Target, a putative odorant-binding protein from Triatominae: MFLYTLFFVTHIVYMTNAVIDVGKLTTKSEVLETEKKTMEDCLNKAGLKYTMLKDHLNGQTPEATKELKCVLGCYTEELGYVKDKKTQWHVIEMVHQIEYKTEENLEKGSQILKNCKTIVPEVAVDTCDAGYALYTCYMKQAIKVDLHP

Starting design, a 92-residue minibinder: EDESEDLSDEEYEEIYEILEEAAEEILEELAEDFDLSEEQIERAEDVIEDAIEEFIKEQAASGDDDEDDFERQLKKFKYFLFWPLLFAIDDN

Backbone model:
Amino acid sequence: MFLYTLFFVTHIVYMTNAVIDVGKLTTKSEVLETEKKTMEDCLNKAGLKYTMLKDHLNGQTPEATKELKCVLGCYTEELGYVKDKKTQWHVIEMVHQIEYKTEENLEKGSQILKNCKTIVPEVAVDTCDAGYALYTCYMKQAIKVDLHP
Amino acid sequence: EDESEDLSDEEYEEIYEILEEAAEEILEELAEDFDLSEEQIERAEDVIEDAIEEFIKEQAASGDDDEDDFERQLKKFKYFLFWPLLFAIDDN
């Protein structure tokens, strides 16, 4: 795991495969469609509705259930934003380059990631916790800088 | 006669217009990205109306002091509107 030469070779292969799935997207609408479908699929697998997730994220419920955390784990892992309980910051940066065209919005995206790198654990306890930590940090920072997709 | 929880009609309209302008800007961006049909736009407009009404109702009920800053509330509204809009423009 600490052998960076093996890391580069294997990560290039994995990044190409994960980036090709999400990174074969060339337009903002394609990214948004993929994110929408992935969220729908993960909610359906858990038997949850988006409103239950929104209500927690908006502060209406004090504690996330395991099921809600695992929806966000499923969502972030299926898109390649989380892998092996670690946030894939480089994947998110590549997606930002597709989603945002102005220097202002790219800077806001960069600020979100800079802040969340200091808050999100480098390795989470499990995928559900990894996805929840990433998504909630990203959401709070995005609201602060007034960035929507 | 007890109006402690109610906005005046004028205050409600002012808040509604501000939220509507913000929401319509987001929908306009989506319409450019997705080439939306009239039916998709109509569904999105219904979502916007419902979201504005629900947001105003929730703000009146919550009384949250740190989140009474309208600028912060507007940013949250815009952020949380996006997913419902994205679902509304589905071809399904």

The target site includes a charged helical face around Leu32 and Lys36, a stretch from Tyr50 to Gln60, and a hydrophobic patch of Met139, Ala142 and Ile143 beside the tail residues Asp146 to Pro149. The binder meets it mainly with helix 3, assisted by helix 1.

All structures and binding changes here are computed predictions, not observations. Each mutant makes swaps in the best binder so far, called the reference.

## Mutant 1

Q: Binder Glu29 grazes target His148, Phe34 and Leu86 touch target Leu32, and Phe80 touches target Lys54, Leu57, Asn58 and Met139. With E29L, F34Y, F80L and L86R, would the binder lose grip?

A: Yes, its predicted grip loosens, so the reference stays. Leu80 loses target Lys54 and Met139, and Tyr34 makes only faint contact. Arg86 pairs with target Glu33 but sits near positive Lys36. Lost packing and repulsion may both contribute.

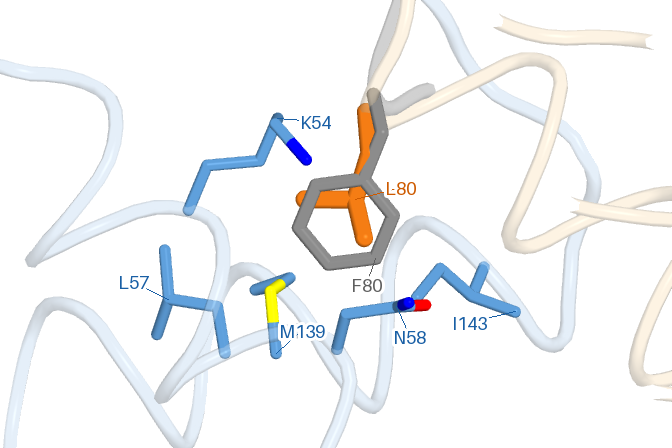
F80L, with the old side chain gray, the new one orange, and target residues including Leu57, Asn58 and Met139 blue. Dashes in these pictures mark polar contacts in a single prediction; only those that persist from model to model count as bonds in the text.

## Mutant 2

Q: Binder Ile26 and Glu29 lie by target His148, Tyr79 covers the hydrophobic patch, and Phe82 touches target Leu32 and Pro149. Do I26M, E29L, Y79R and F82I make a better binder?

A: No, it is predicted to be about the same and is not kept. Ile82 loses target Leu32, while Arg79 still covers the patch and hydrogen-bonds to the target's Leu147 backbone, perhaps compensating.

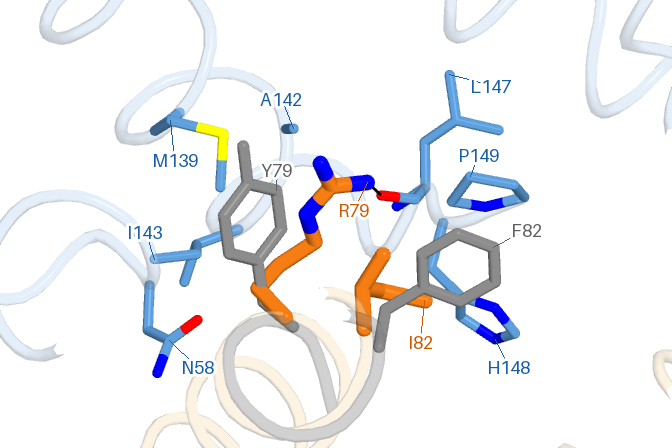
Y79R and F82I beside target Met139, Ile143, Leu147 and Pro149.

## Mutant 3

Q: Binder Glu1 and Asp91 have no steady contacts, Asp33 touches target Lys28, and Phe80 reaches target Lys54, Leu57, Asn58 and Met139. Are E1S, D33L, F80L and D91I an upgrade?

A: Yes, a predicted upgrade, and all four enter the reference. Leu33 touches target Lys28 and Ser29, Ile91 reaches target Glu33 and Lys36, and Leu80 keeps only target Asn58. Binder Glu58 also gains a hydrogen bond to that asparagine. The contacts single out no cause.

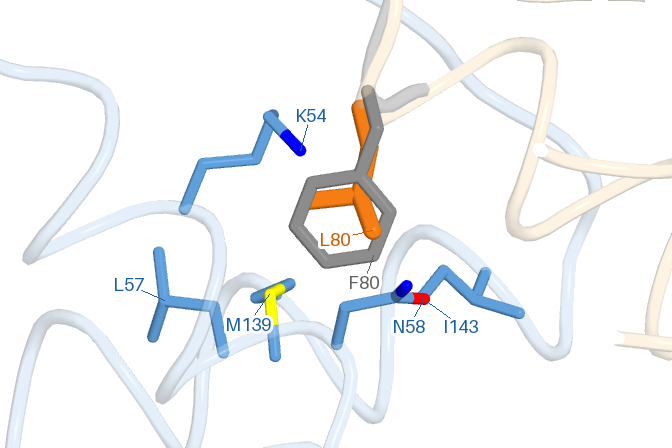
F80L beside target Lys54, Leu57, Asn58 and Met139.

## Mutant 4

Q: Binder Leu33 touches target Lys28, Glu58 and Leu80 meet target Asn58, and Tyr79 covers the patch. In what direction, if any, would L33Y, E58R, Y79R and L80H move binding?

A: Sharply downward, by prediction, so the reference stays. Arg58 loses hydrogen bonds to target Asn58 and Gln60, although His80 gains one to the former. Tyr33 and Arg79 keep their predecessors' partners, leaving the size of the drop poorly explained.

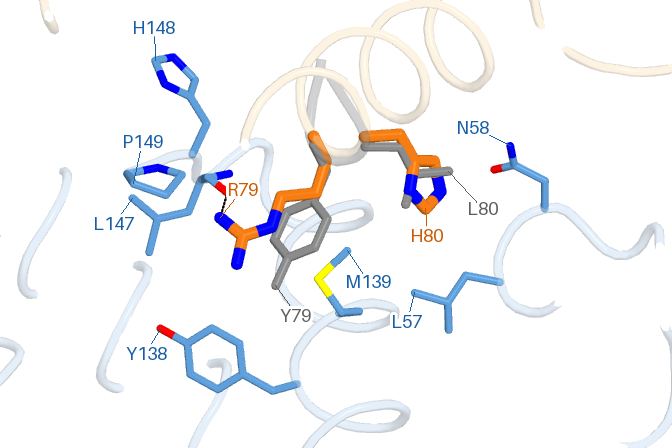
Y79R and L80H beside target Leu57, Asn58 and Met139.

## Mutant 5

Q: Binder Glu58 hydrogen-bonds to target Asn58 and Gln60, Lys75 touches target Ile143 and Asp146, Pro84 touches target Tyr50, and Phe87 touches target Lys36, Glu40 and Tyr50. Are E58Q, K75R, P84S and F87M likely to harm binding?

A: No, they are predicted to be beneficial, and all join the reference. Arg75 hydrogen-bonds to the target's Ile143 backbone. Flexible Met87 reaches target Met39, and its backbone bonds to target Lys36. These gains may outweigh the lighter contact of Ser84.

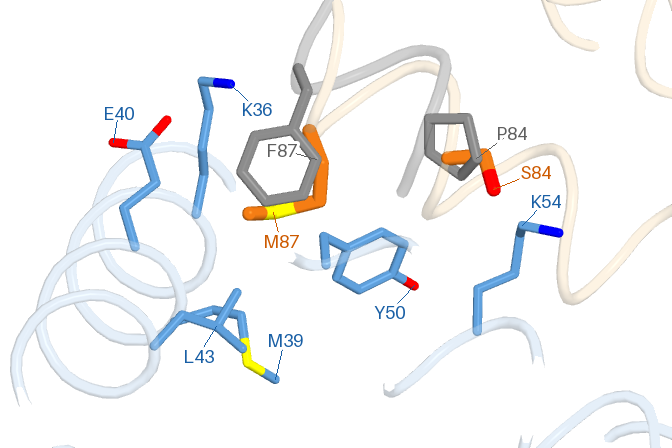
F87M and P84S beside target Lys36, Met39 and Tyr50.

## Mutant 6

Q: Binder Phe34 rests on target Ser29, Leu32 and Glu33, and Lys78 pairs with target Asp146; binder Glu29 and Ser84 make faint contact. Does binding survive E29W, F34I, K78I and S84A intact?

A: No, predicted binding weakens greatly, and the swaps are dropped. Ile34 retains only target Glu33, while Ile78 touches target His148 but cannot form a salt bridge. Losing both aromatic packing and a charge pair is a plausible cause.

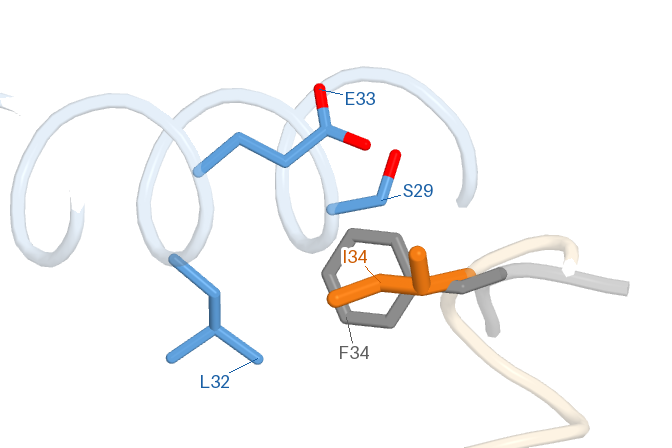
F34I beside target Ser29, Leu32 and Glu33.

## Mutant 7

Q: Binder Ile26 grazes target His148, Gln58 bonds to target Asn58, Tyr79 covers the patch, and Met87 holds target Lys36. With I26V, Q58E, Y79F and M87F, would the binder lose grip?

A: Yes, its modelled grip loosens, so the reference stays. Phe79 loses target His148, and Phe87 preserves packing but lacks the backbone hydrogen bond to target Lys36. Either loss could matter.

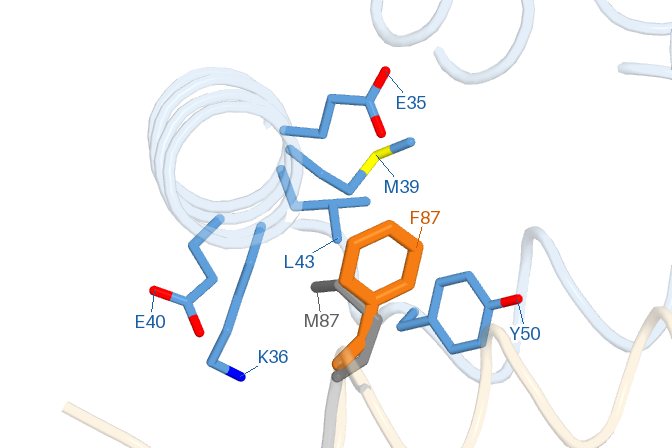
M87F beside target Lys36, Met39 and Tyr50.

## Mutant 8

Q: Binder Glu29 grazes the target's tail, Phe34 touches target Leu32, Glu54 pairs with target Lys54, and Arg75 bonds to target Ile143. Do E29Y, F34Y, E54R and R75E make a better binder?

A: No, a worse one is predicted, and it is set aside. Glu75 puts negative charge beside target Asp146, which loses its salt bridge to binder Lys78. Arg54 pairs with target Asp55 but faces target Lys54. Repulsion may outweigh the new tyrosines' hydrogen bonds.

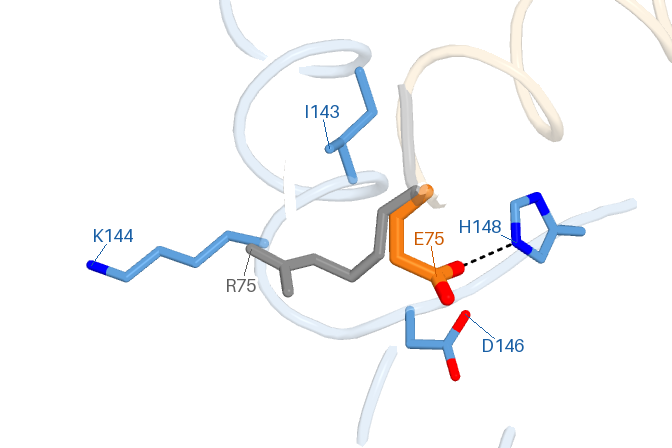
R75E beside target Ile143, Asp146 and His148.

## Mutant 9

Q: Binder Glu29 grazes the target's tail, Phe34 touches target Leu32, and Arg72 brushes target Ile143, to which binder Arg75 bonds. Are E29K, F34Y, R72A and R75H an upgrade?

A: No, a predicted sideways move, and the reference stays. His75 preserves the backbone hydrogen bond. Tyr34 trades some packing for bonds to the backbone of target Ser29 and Glu33, possibly an even exchange.

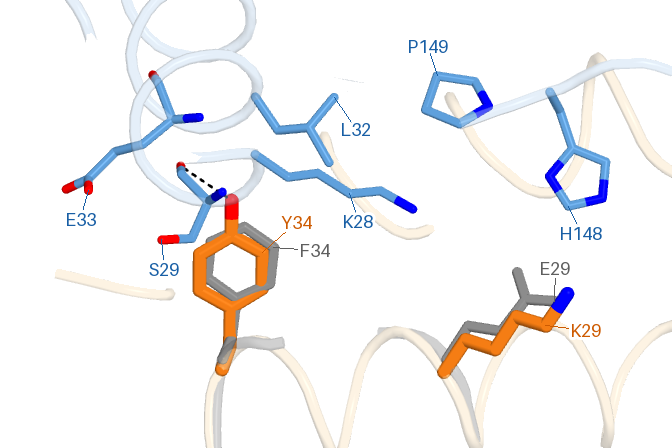
F34Y and E29K beside target Ser29, Glu33 and His148.

## Mutant 10

Q: Binder Tyr79 covers the patch, Leu86 touches target Leu32 and Lys36, the Ile89 backbone bonds to that lysine, and Ile91 touches target Glu33. Which way, if any, would Y79N, L86G, I89V and I91V move binding?

A: Steeply downward in the prediction, so none is kept. Asn79 retains only target Ile143, and the backbone bonds from binder positions 86, 87 and 89 to target Lys36 vanish. Smaller side chains probably leave hydrophobic surface uncovered, and glycine may loosen the helix.

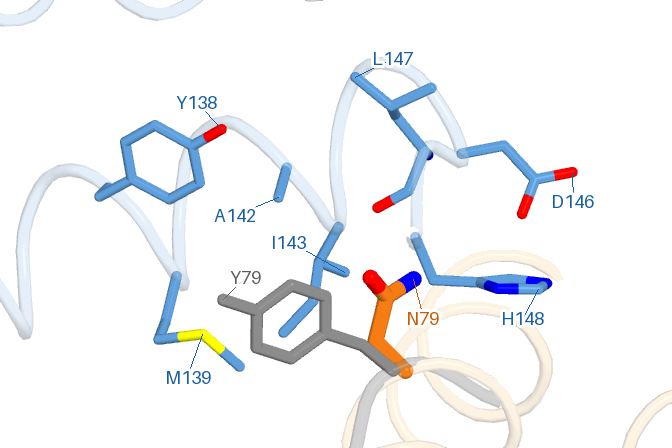
Y79N beside target Met139, Ala142 and Ile143.

## Mutant 11

Q: Binder Leu33, Gln58 and Ile91 meet target Lys28, Asn58 and Glu33 respectively; binder Asp68 has no steady partner. Are L33D, Q58E, D68E and I91S likely to be harmful?

A: No, they are expected to be neutral, and the reference stays. Asp33 forms a salt bridge with target Lys28, perhaps offsetting the contact lost at Ser91 and lost backbone bonds to target Lys36.

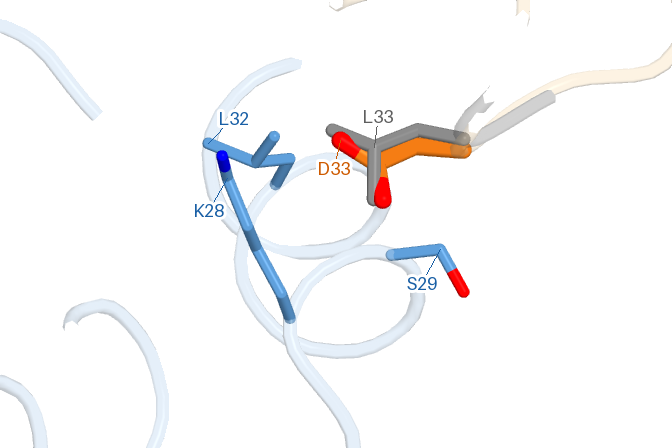
L33D beside target Lys28, Ser29 and Leu32.

## Mutant 12

Q: Binder Leu33, Leu86 and Ile91 touch target Lys28, Leu32 and Glu33 respectively; binder Ala88 grazes target Lys36. Does binding survive L33N, L86M, A88K and I91A intact?

A: Yes, predicted binding is about unchanged, and the reference stays. Met86 keeps leucine's contacts, suggesting that another sizeable hydrophobic residue fits. Lys88 hydrogen-bonds to target Thr51 but approaches the target's positive Lys54.

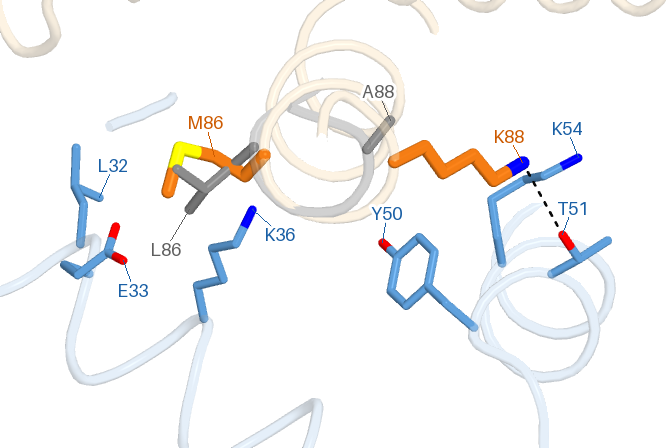
L86M and A88K beside target Leu32, Lys36, Thr51 and Lys54.

## Mutant 13

Q: Binder Phe34 and Phe82 share target Leu32, Glu54 pairs with target Lys54, and Tyr79 covers the patch. With F34L, E54R, Y79F and F82H, would the binder lose grip?

A: Yes, its computed grip loosens, and the swaps are dropped. Leu34 loses target Leu32, Phe79 loses target Ile143, and neither Phe79 nor His82 holds target His148. Arg54 turns attraction into repulsion, probably adding to the cost.

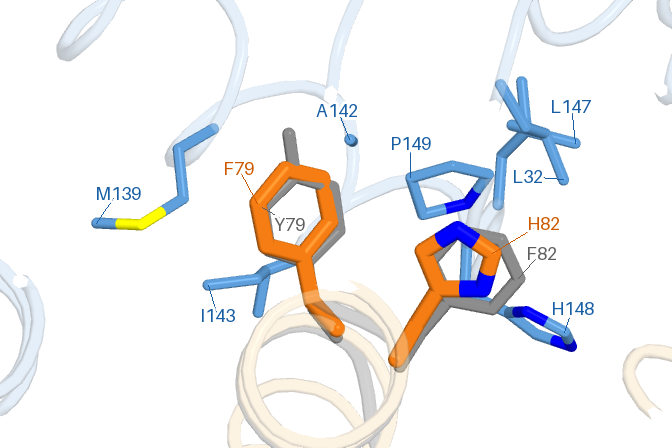
Y79F and F82H beside target Leu32, Ile143, His148 and Pro149.

## Mutant 14

Q: Binder Phe34 touches target Ser29, Leu32 and Glu33, and Trp83 touches target Glu35 and Pro149; binder Ile26 and Ala88 make faint contact. Do I26R, F34D, W83L and A88G make a better binder?

A: No, a worse one by prediction, so the reference stays. Asp34 and Gly88 have no steady contacts, and Leu83 only skims the target. Lost aromatic bulk may outweigh Arg26's new hydrogen bond to target His148.

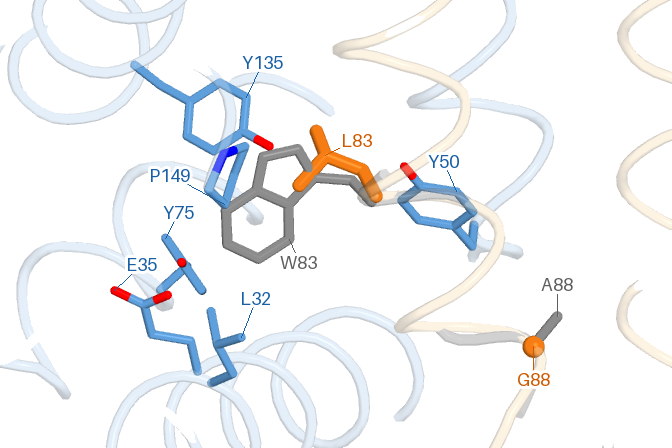
W83L and A88G beside target Glu35, Tyr50, Tyr135 and Pro149.

## Mutant 15

Q: Binder Ile26 grazes target His148, Tyr79 covers the patch, Leu80 touches target Leu57 and Asn58, and Ile91 touches target Glu33. Are I26T, Y79G, L80I and I91A an upgrade?

A: No, a predicted downgrade, and none is kept. Ile80 preserves leucine's contacts, but Thr26 and Ala91 disengage. Gly79 has no side chain to cover the patch, a likely contributor.

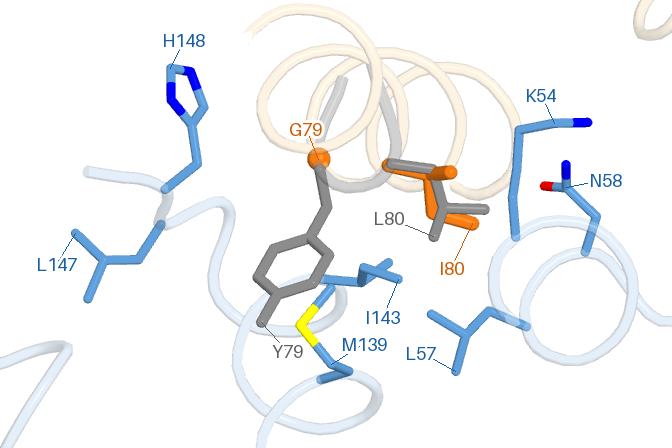
Y79G and L80I beside target Leu57, Asn58, Met139 and His148.

## The resulting design

Mutant 5 is the best overall: SDESEDLSDEEYEEIYEILEEAAEEILEELAELFDLSEEQIERAEDVIEDAIEEFIKQQAASGDDDEDDFERQLRKFKYLLFWSLLMAIDIN

It carries E1S, D33L, E58Q, K75R, F80L, P84S, F87M and D91I, and its predicted binding is far better than the starting design's.

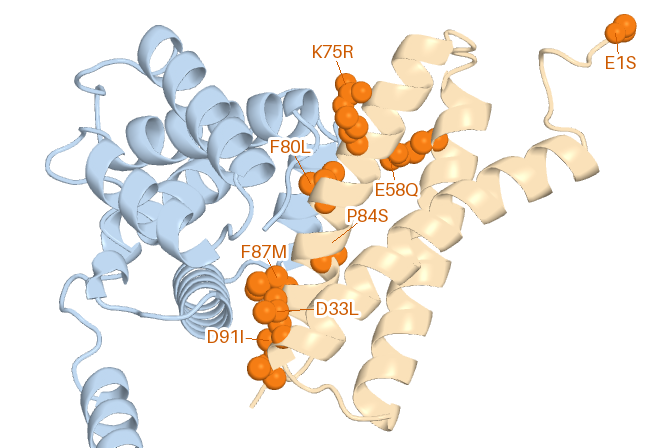
The final complex, with the target pale blue, the binder pale orange, and side chains that differ from the start as orange spheres.

Because the swaps come in groups, preferences at single positions are inferences. The predictions favor large side chains along binder helix 3: Tyr79 on the hydrophobic patch, Phe82 and Trp83 against target Pro149, and leucine or methionine at 86 against target Leu32. They also favor Met87, with the nearby binder backbone bonding to target Lys36, and an aromatic ring at binder position 34.

Near target Asp146, they favor binder Lys78 for the salt bridge and a hydrogen-bond donor, arginine or histidine, at 75. Glutamine or glutamate at binder position 58 suits target Asn58, while binder positions 33 and 91 tolerate several kinds of residue.

The predictions argue against shrinking binder residues 79, 83 or 86, removing the ring at 34 or the charge at 78, and placing like charges opposite target Asp146 or Lys54.